The target is a MORN repeat variant from Bacillota.

Target sequence: MEIKVLTKEYVLNNGVDFEELWNEYCSDRILDKPENEGGKPFTGLVYELYNNNELNYYCFYKDGFEHGDYVEFYENGNIQSAQYMKYGSIVGKEETWFKSGMLKSVAEYEYGVCLNLKEWNEKGVLIKEKLEPTEDDLKIINSQKDWYKSIGME

Starting binder sequence: MIHDPSVDPYEPGLSYVEVVENRAGSPIVVYYDSDVDAYLVASKDDPPRYKTESQLEALVERFRRK

Predicted starting complex, target first:
Amino acid sequence: MEIKVLTKEYVLNNGVDFEELWNEYCSDRILDKPENEGGKPFTGLVYELYNNNELNYYCFYKDGFEHGDYVEFYENGNIQSAQYMKYGSIVGKEETWFKSGMLKSVAEYEYGVCLNLKEWNEKGVLIKEKLEPTEDDLKIINSQKDWYKSIGME
Amino acid sequence: MIHDPSVDPYEPGLSYVEVVENRAGSPIVVYYDSDVDAYLVASKDDPPRYKTESQLEALVERFRRK
């Protein structure tokens, strides 16, 4: 349901290679040209390629930060992960797969902190599980929430 | 590896991992936060952001490619 994967052709035709983008000073915010040349925060689709020109990942950006679908691939073209970003932090559901295409994990995040997780080995045996966030997780989530609110990035 | 005073996100439970430079030449510092078993990425002007190990590996490779 949450896995609507763009094709390589669409990404290459509609996106920008990260190597053509720049950073703001002292920030992870990306710009369409160097800051000292009047660069502006980038909004749009970004991608990178493996050295063999296969798609490595793509991600949507808003105002220079990851915002929207973030999808990673193995070098053989199989999906490796699918996740959603808000202002540079993973939120909501994530699914990951082995290179073989077998399901590896499902998880849910808030401000980059894992709320729950199931992980399987390649034989489909559950090997790791987190059912609920810890008290420390909730403290960090609340701290991140307050920080994002203070800078207008909710 | 030297703690960069221009990025100051020290908290109990953080372990320094590494630093890379972004495409503007500014440091991005990576910590491991044992309280939530996750990596934390910090730049001077950003809120600290928790990343999965896969996202961290991609970020480090992205900036070392140059």

Nothing here is measured in a lab: the structures are predicted, and each effect is judged from the computed interface.

The first round makes the binder swap F63W, which is expected to leave affinity about the same. On the binder's helix, the phenylalanine rests against target F18, while the tryptophan lies against target D28. Either large aromatic seems acceptable, and the starting design remains the reference, the best so far and the base for the next swap.

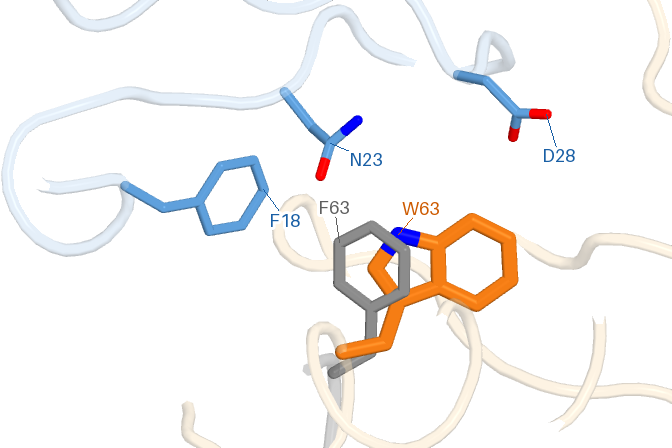
F63W with target F18, N23 and D28, showing the old side chain in gray, the new one in orange and target residues in blue. Each close-up shows one of several predicted models, with close polar atoms joined by dashes; the text counts only contacts that most of the models share.

Next comes T52H, with no real change in predicted affinity. The histidine keeps this loop position's contact with target Y109 and adds a hydrogen bond to target E94. The added bond brings no evident benefit, so T52 stays.

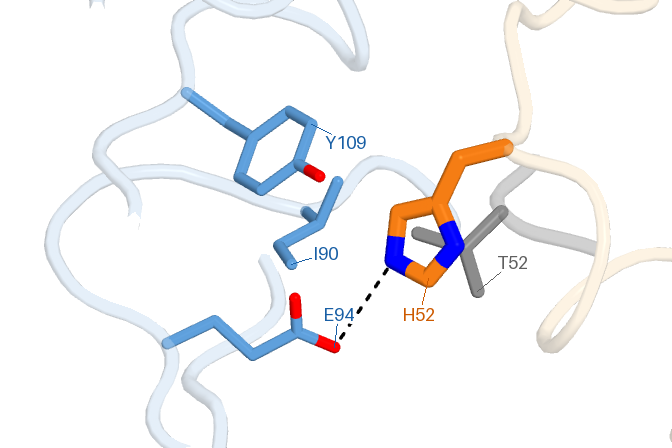
T52H with target I90, E94 and Y109.

With R49I, the design is expected to bind about as well as the reference. The arginine, on a binder strand, touches target F65 and G88 and hydrogen-bonds to target Y148 and the Y87 backbone. Isoleucine just lies against target G88 and S89, which suggests those bonds are dispensable. The swap is not kept.

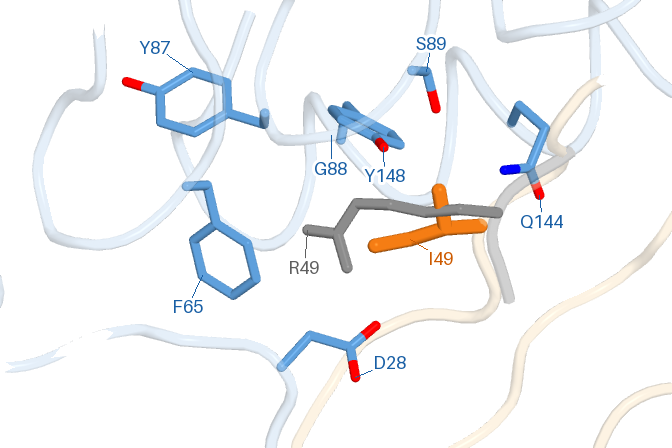
R49I with target D28, F65, Y87, G88, S89, Q144 and Y148.

P27H is expected to enhance affinity greatly. The proline has no lasting contact with the target, whereas the histidine meets target C26. Binder I28 also settles against target S27, while binder N22 loses its contacts nearby. Proline lacks a backbone NH and fits strands poorly, so the gain may owe as much to removing it as to adding histidine. This design becomes the reference.

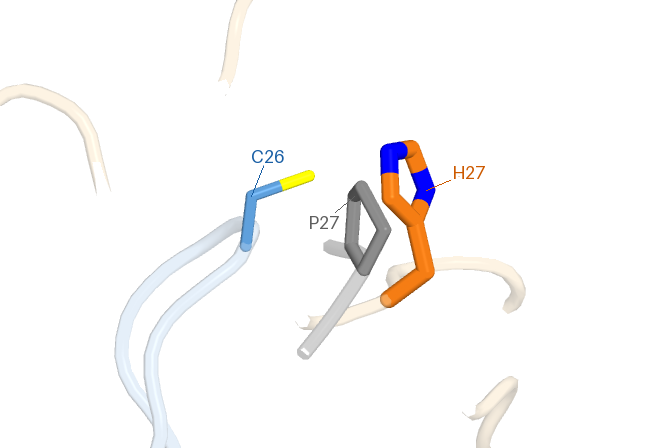
P27H with target C26.

Adding D35R gives what is expected to be a stronger binder. The aspartate, in a binder loop, sits close to the like charge of target D136. Arginine keeps that contact without forming a salt bridge, so relief of repulsion is the likely explanation. The reference now carries H27 and R35.

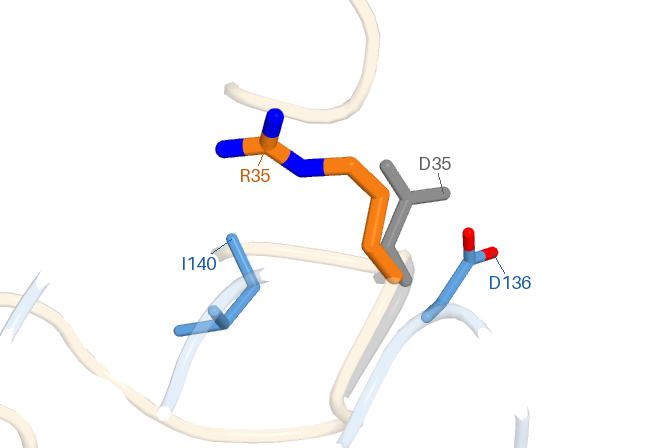
D35R with target D136 and I140.

The next round pairs S26I with K66L and is expected to reduce affinity sharply. Binder S26 hydrogen-bonds to the backbone of target C26, and binder K66 to the backbone of target F18 and L21. The replacements touch more of this stretch of the target, but their nonpolar side chains cannot make those bonds. That may explain the loss, though neither swap is tested alone. Both are dropped.

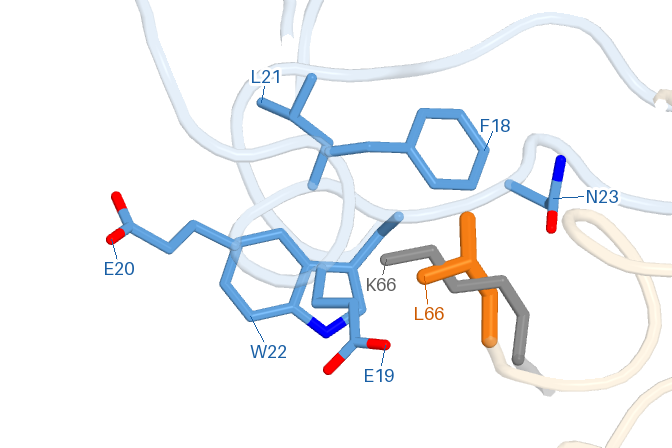
K66L with target F18, E19, E20, L21, W22 and N23.

S54R leaves predicted affinity essentially level. In the reference this helix serine has no steady partner, while arginine forms salt bridges with target E72 and E94 and a hydrogen bond with target S81. The contacts do not explain why no gain follows, and S54 is retained.

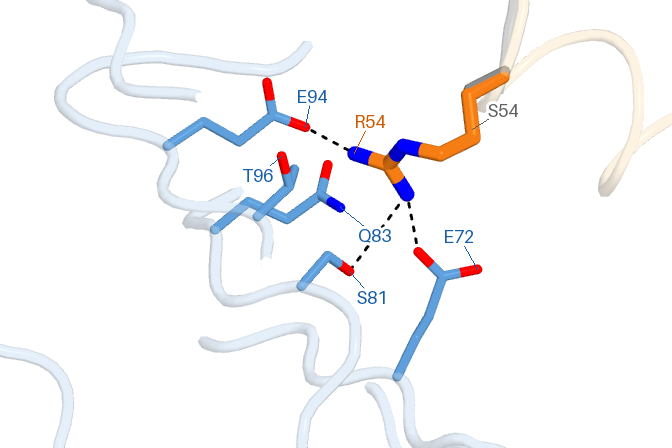
S54R with target E72, S81, Q83, E94 and T96.

The F63H variant is expected to be a much weaker binder. The reference phenylalanine lies against target N23 and D28. Histidine hydrogen-bonds to that aspartate, but binder I28 and S43 lose touch with target S27, and the backbone bond between binder K44 and target C26 disappears. A large hydrophobic ring may help keep this target loop seated, and F63 stays.

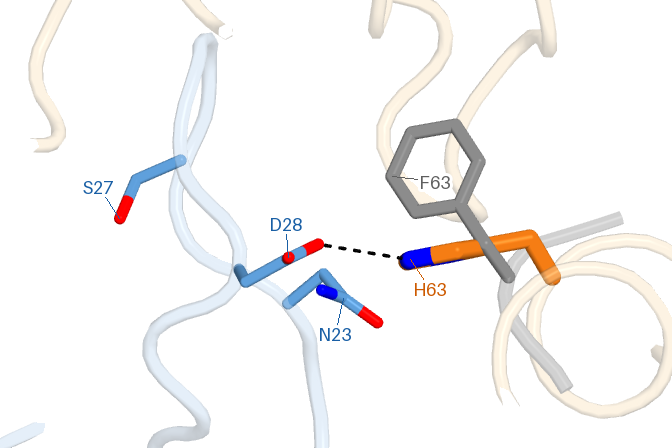
F63H with target N23, S27 and D28.

I28T, on a binder strand, is expected to reduce affinity. Threonine trades the isoleucine's contact with target S27 for a hydrogen bond to target D28. Again binder S43 leaves target S27 and binder K44 loses its backbone bond to target C26, so the new bond seems to come with a poorer fit along the loop. The reference keeps I28.

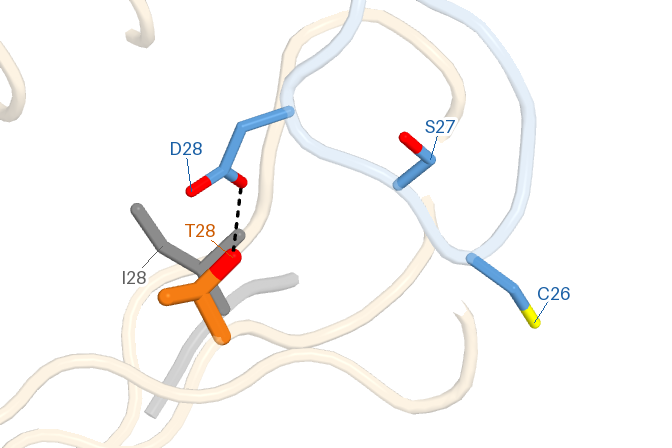
I28T with target C26, S27 and D28.

For S26Y, the expected affinity is about that of the reference. Tyrosine gives up the serine's bond to the target C26 backbone and spreads along target N23 through C26, much as isoleucine does. This tolerance casts suspicion on K66L in the earlier pair, although tyrosine and isoleucine need not behave alike. S26 remains.

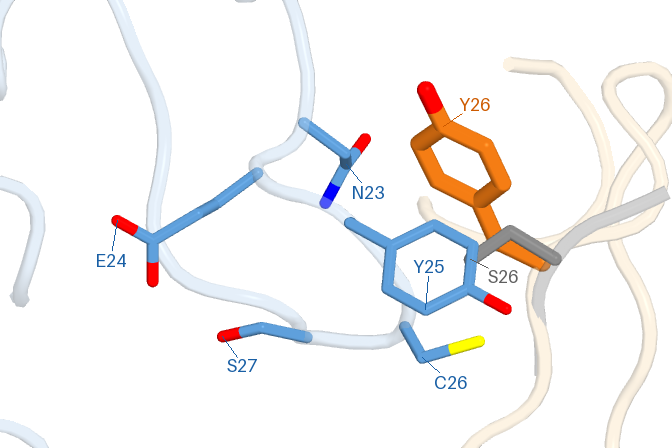
S26Y with target N23, E24, Y25, C26 and S27.

The loop swap D46T is predicted to make little difference to affinity. Threonine removes a negative charge near target E24 and D28 and still touches target F65, but loses the aspartate's hydrogen bond to target S27. These effects may cancel, and the reference is unchanged.

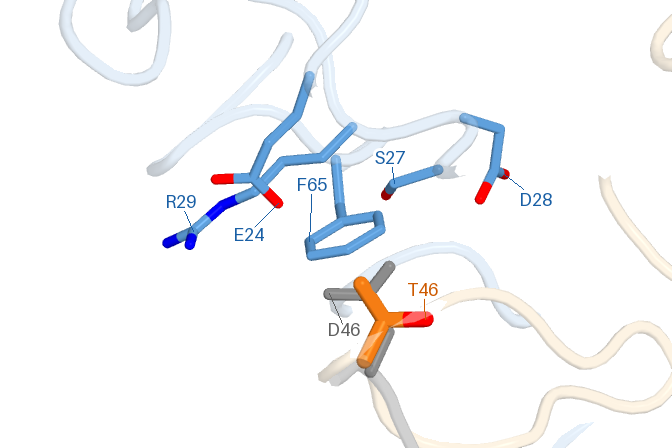
D46T with target E24, S27, D28, R29 and F65.

With I28Q, a large reduction in affinity is expected. Like threonine, glutamine hydrogen-bonds to target D28 instead of resting on target S27, and the same binder S43 contact and K44 backbone bond are lost. Since polar side chains of different shapes both do worse, this position probably needs a nonpolar one. I28 stays.

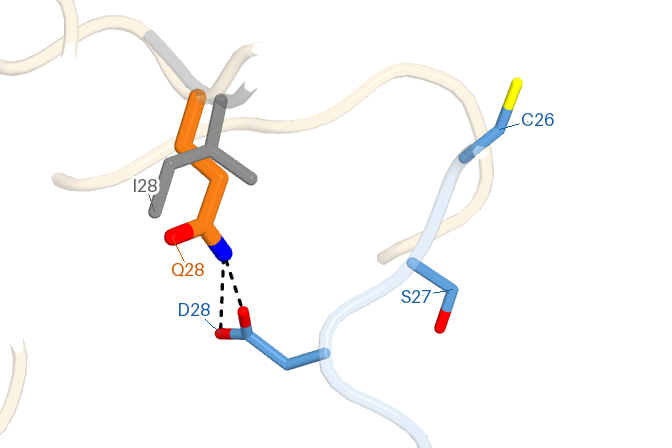
I28Q with target C26, S27 and D28.

Together, D4Y and Q55N are expected to enhance affinity. Binder D4 has no regular target contact, and the tyrosine only grazes target C26. On the helix, asparagine keeps the glutamine's hydrogen bond to target Q83 but no longer reaches target I90. Elsewhere, the binder Y50 backbone gains a bond to target S89, and binder K44 and F63 pick up target Y25 and S27, respectively. The benefit may be indirect and cannot be assigned to either swap. Both enter the reference.

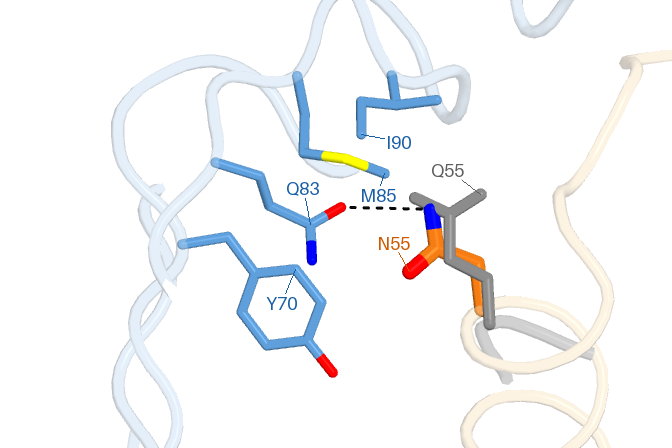
Q55N with target Y70, Q83, M85 and I90.

Combining K44L with N55L is expected to give a far weaker binder. Binder K44 lies against target Y25 and C26 and shares a backbone bond with the latter, while binder N55 bonds to target Q83. Neither leucine holds a target contact, and the binder shifts position, parting its P47 from target W147. Either swap could be responsible, and neither is carried forward.

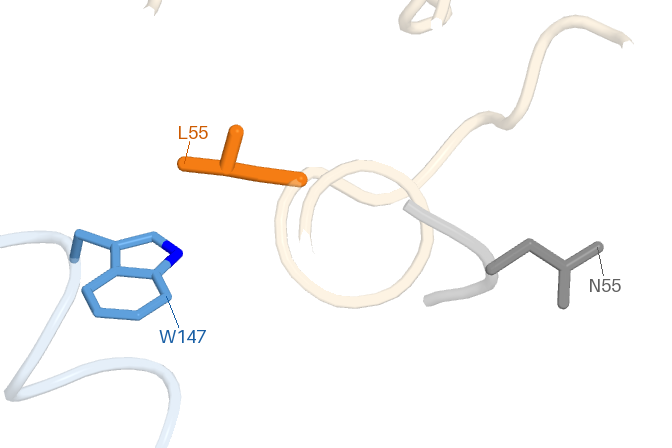
N55L with target W147, the old binder overlaid on the new pose.

R35N is expected to have no appreciable effect on affinity. Asparagine touches target D136 just as arginine does. That a neutral residue serves equally well supports the idea that D35R helps by removing a negative charge. The reference keeps R35.

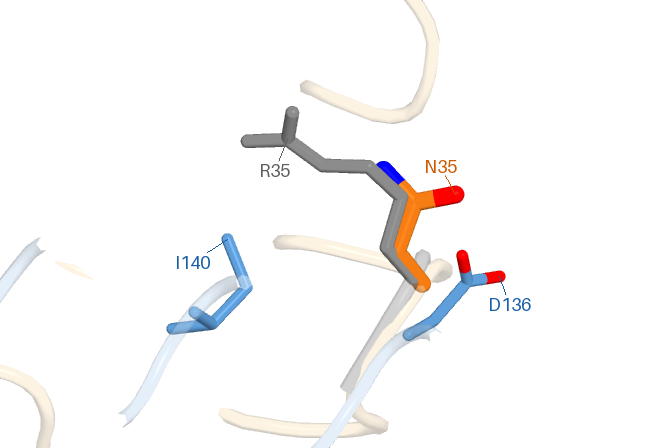
R35N with target D136 and I140.

At the binder's C-terminus, R65D and K66D together are expected to reduce affinity. D65 loses the arginine's salt bridge to target E48. D66 gives up the lysine's bonds to the backbone of target F18 and L21, bonding to that of target N23 instead. Binder R62 also switches its salt bridge from target E48 to target E66. Acidic side chains plausibly suit a site of carboxylate and backbone oxygens poorly, though their separate effects are unknown. The pair is set aside.

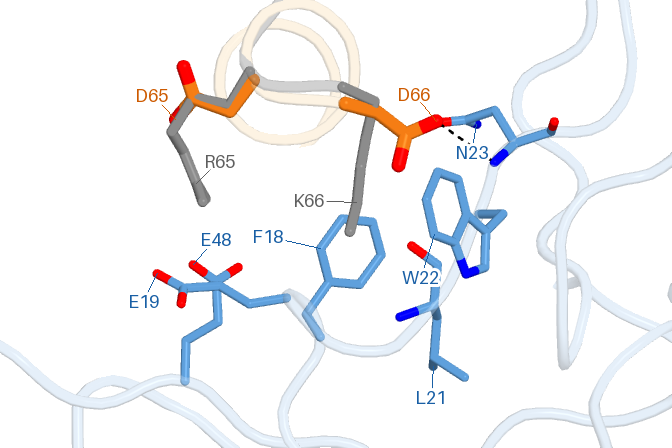
R65D and K66D with target F18, E19, L21, W22, N23 and E48.

F63N yields a design expected to be a weaker binder. The phenylalanine spans target N23, S27 and D28, whereas asparagine only brushes target N23. Binder S26 and I28 also lose their hold on target C26 and S27. As with histidine, a smaller, more polar residue appears to unsettle this loop, so F63 is kept.

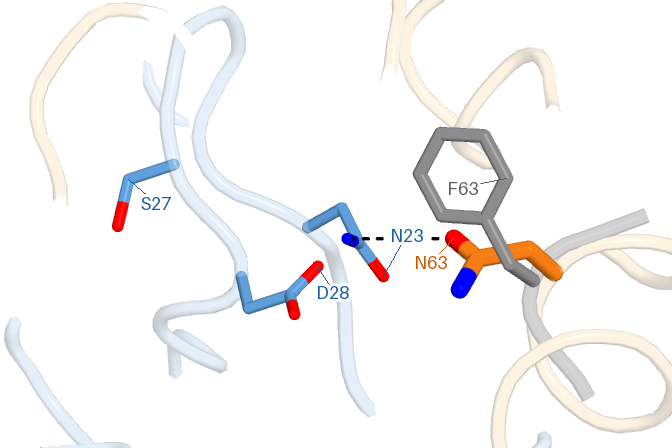
F63N with target N23, S27 and D28.

A round with P47R and Y50P is expected to reduce affinity. Arginine keeps the contact of binder P47 with target W147 but not with target I151. Proline at position 50 still touches target G112 and Q144 and adds V113, but loses target I140 and the backbone bond to target S89. Less hydrophobic contact and a proline within a strand could each contribute, and neither swap is adopted.

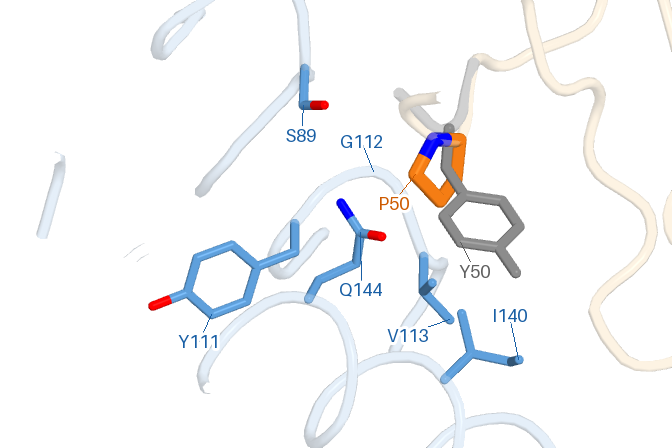
Y50P with target S89, Y111, G112, V113, I140 and Q144.

The best design overall carries D4Y, P27H, D35R and Q55N. It is expected to be a much stronger binder than the start, and its interface is predicted with confidence.

Final binder sequence: MIHYPSVDPYEPGLSYVEVVENRAGSHIVVYYDSRVDAYLVASKDDPPRYKTESNLEALVERFRRK

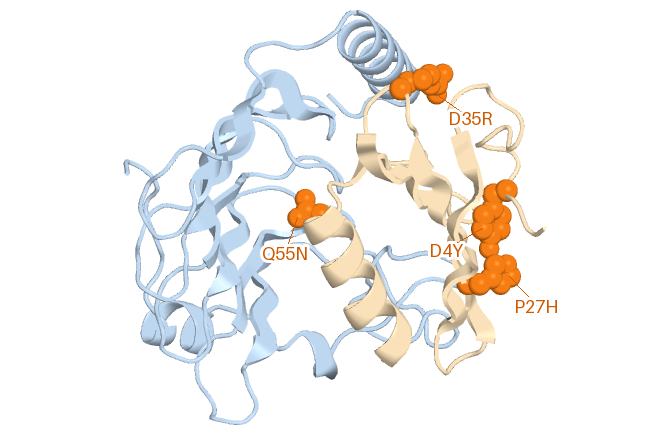
The final complex, with the target in pale blue, the binder in pale orange and the side chains that differ from the start as orange spheres.

The predictions favor, above all, a close fit to the target loop from N23 to D28. On the binder, that means histidine rather than proline at 27, a nonpolar residue such as isoleucine at 28, a large aromatic at 63, and an intact backbone bond from K44 to target C26. Binder position 35, facing target D136, does better neutral or positive. Binder Y4 and N55 are favored as a pair. Paired swaps also support keeping the binder's basic R65 and K66, along with its P47 and Y50 against the target's helical surface from I140 to I151.

Binder positions 26, 46, 49, 52 and 54 each tolerate the single swap tried, and extra polar contacts at 52 and 54 bring no predicted gain. The predictions disfavor small or strongly polar replacements at binder 28 and 63, even those that hydrogen-bond to target D28, as well as acidic residues at 35 or at 65 and 66 together, leucines at both 44 and 55, and P47R combined with Y50P.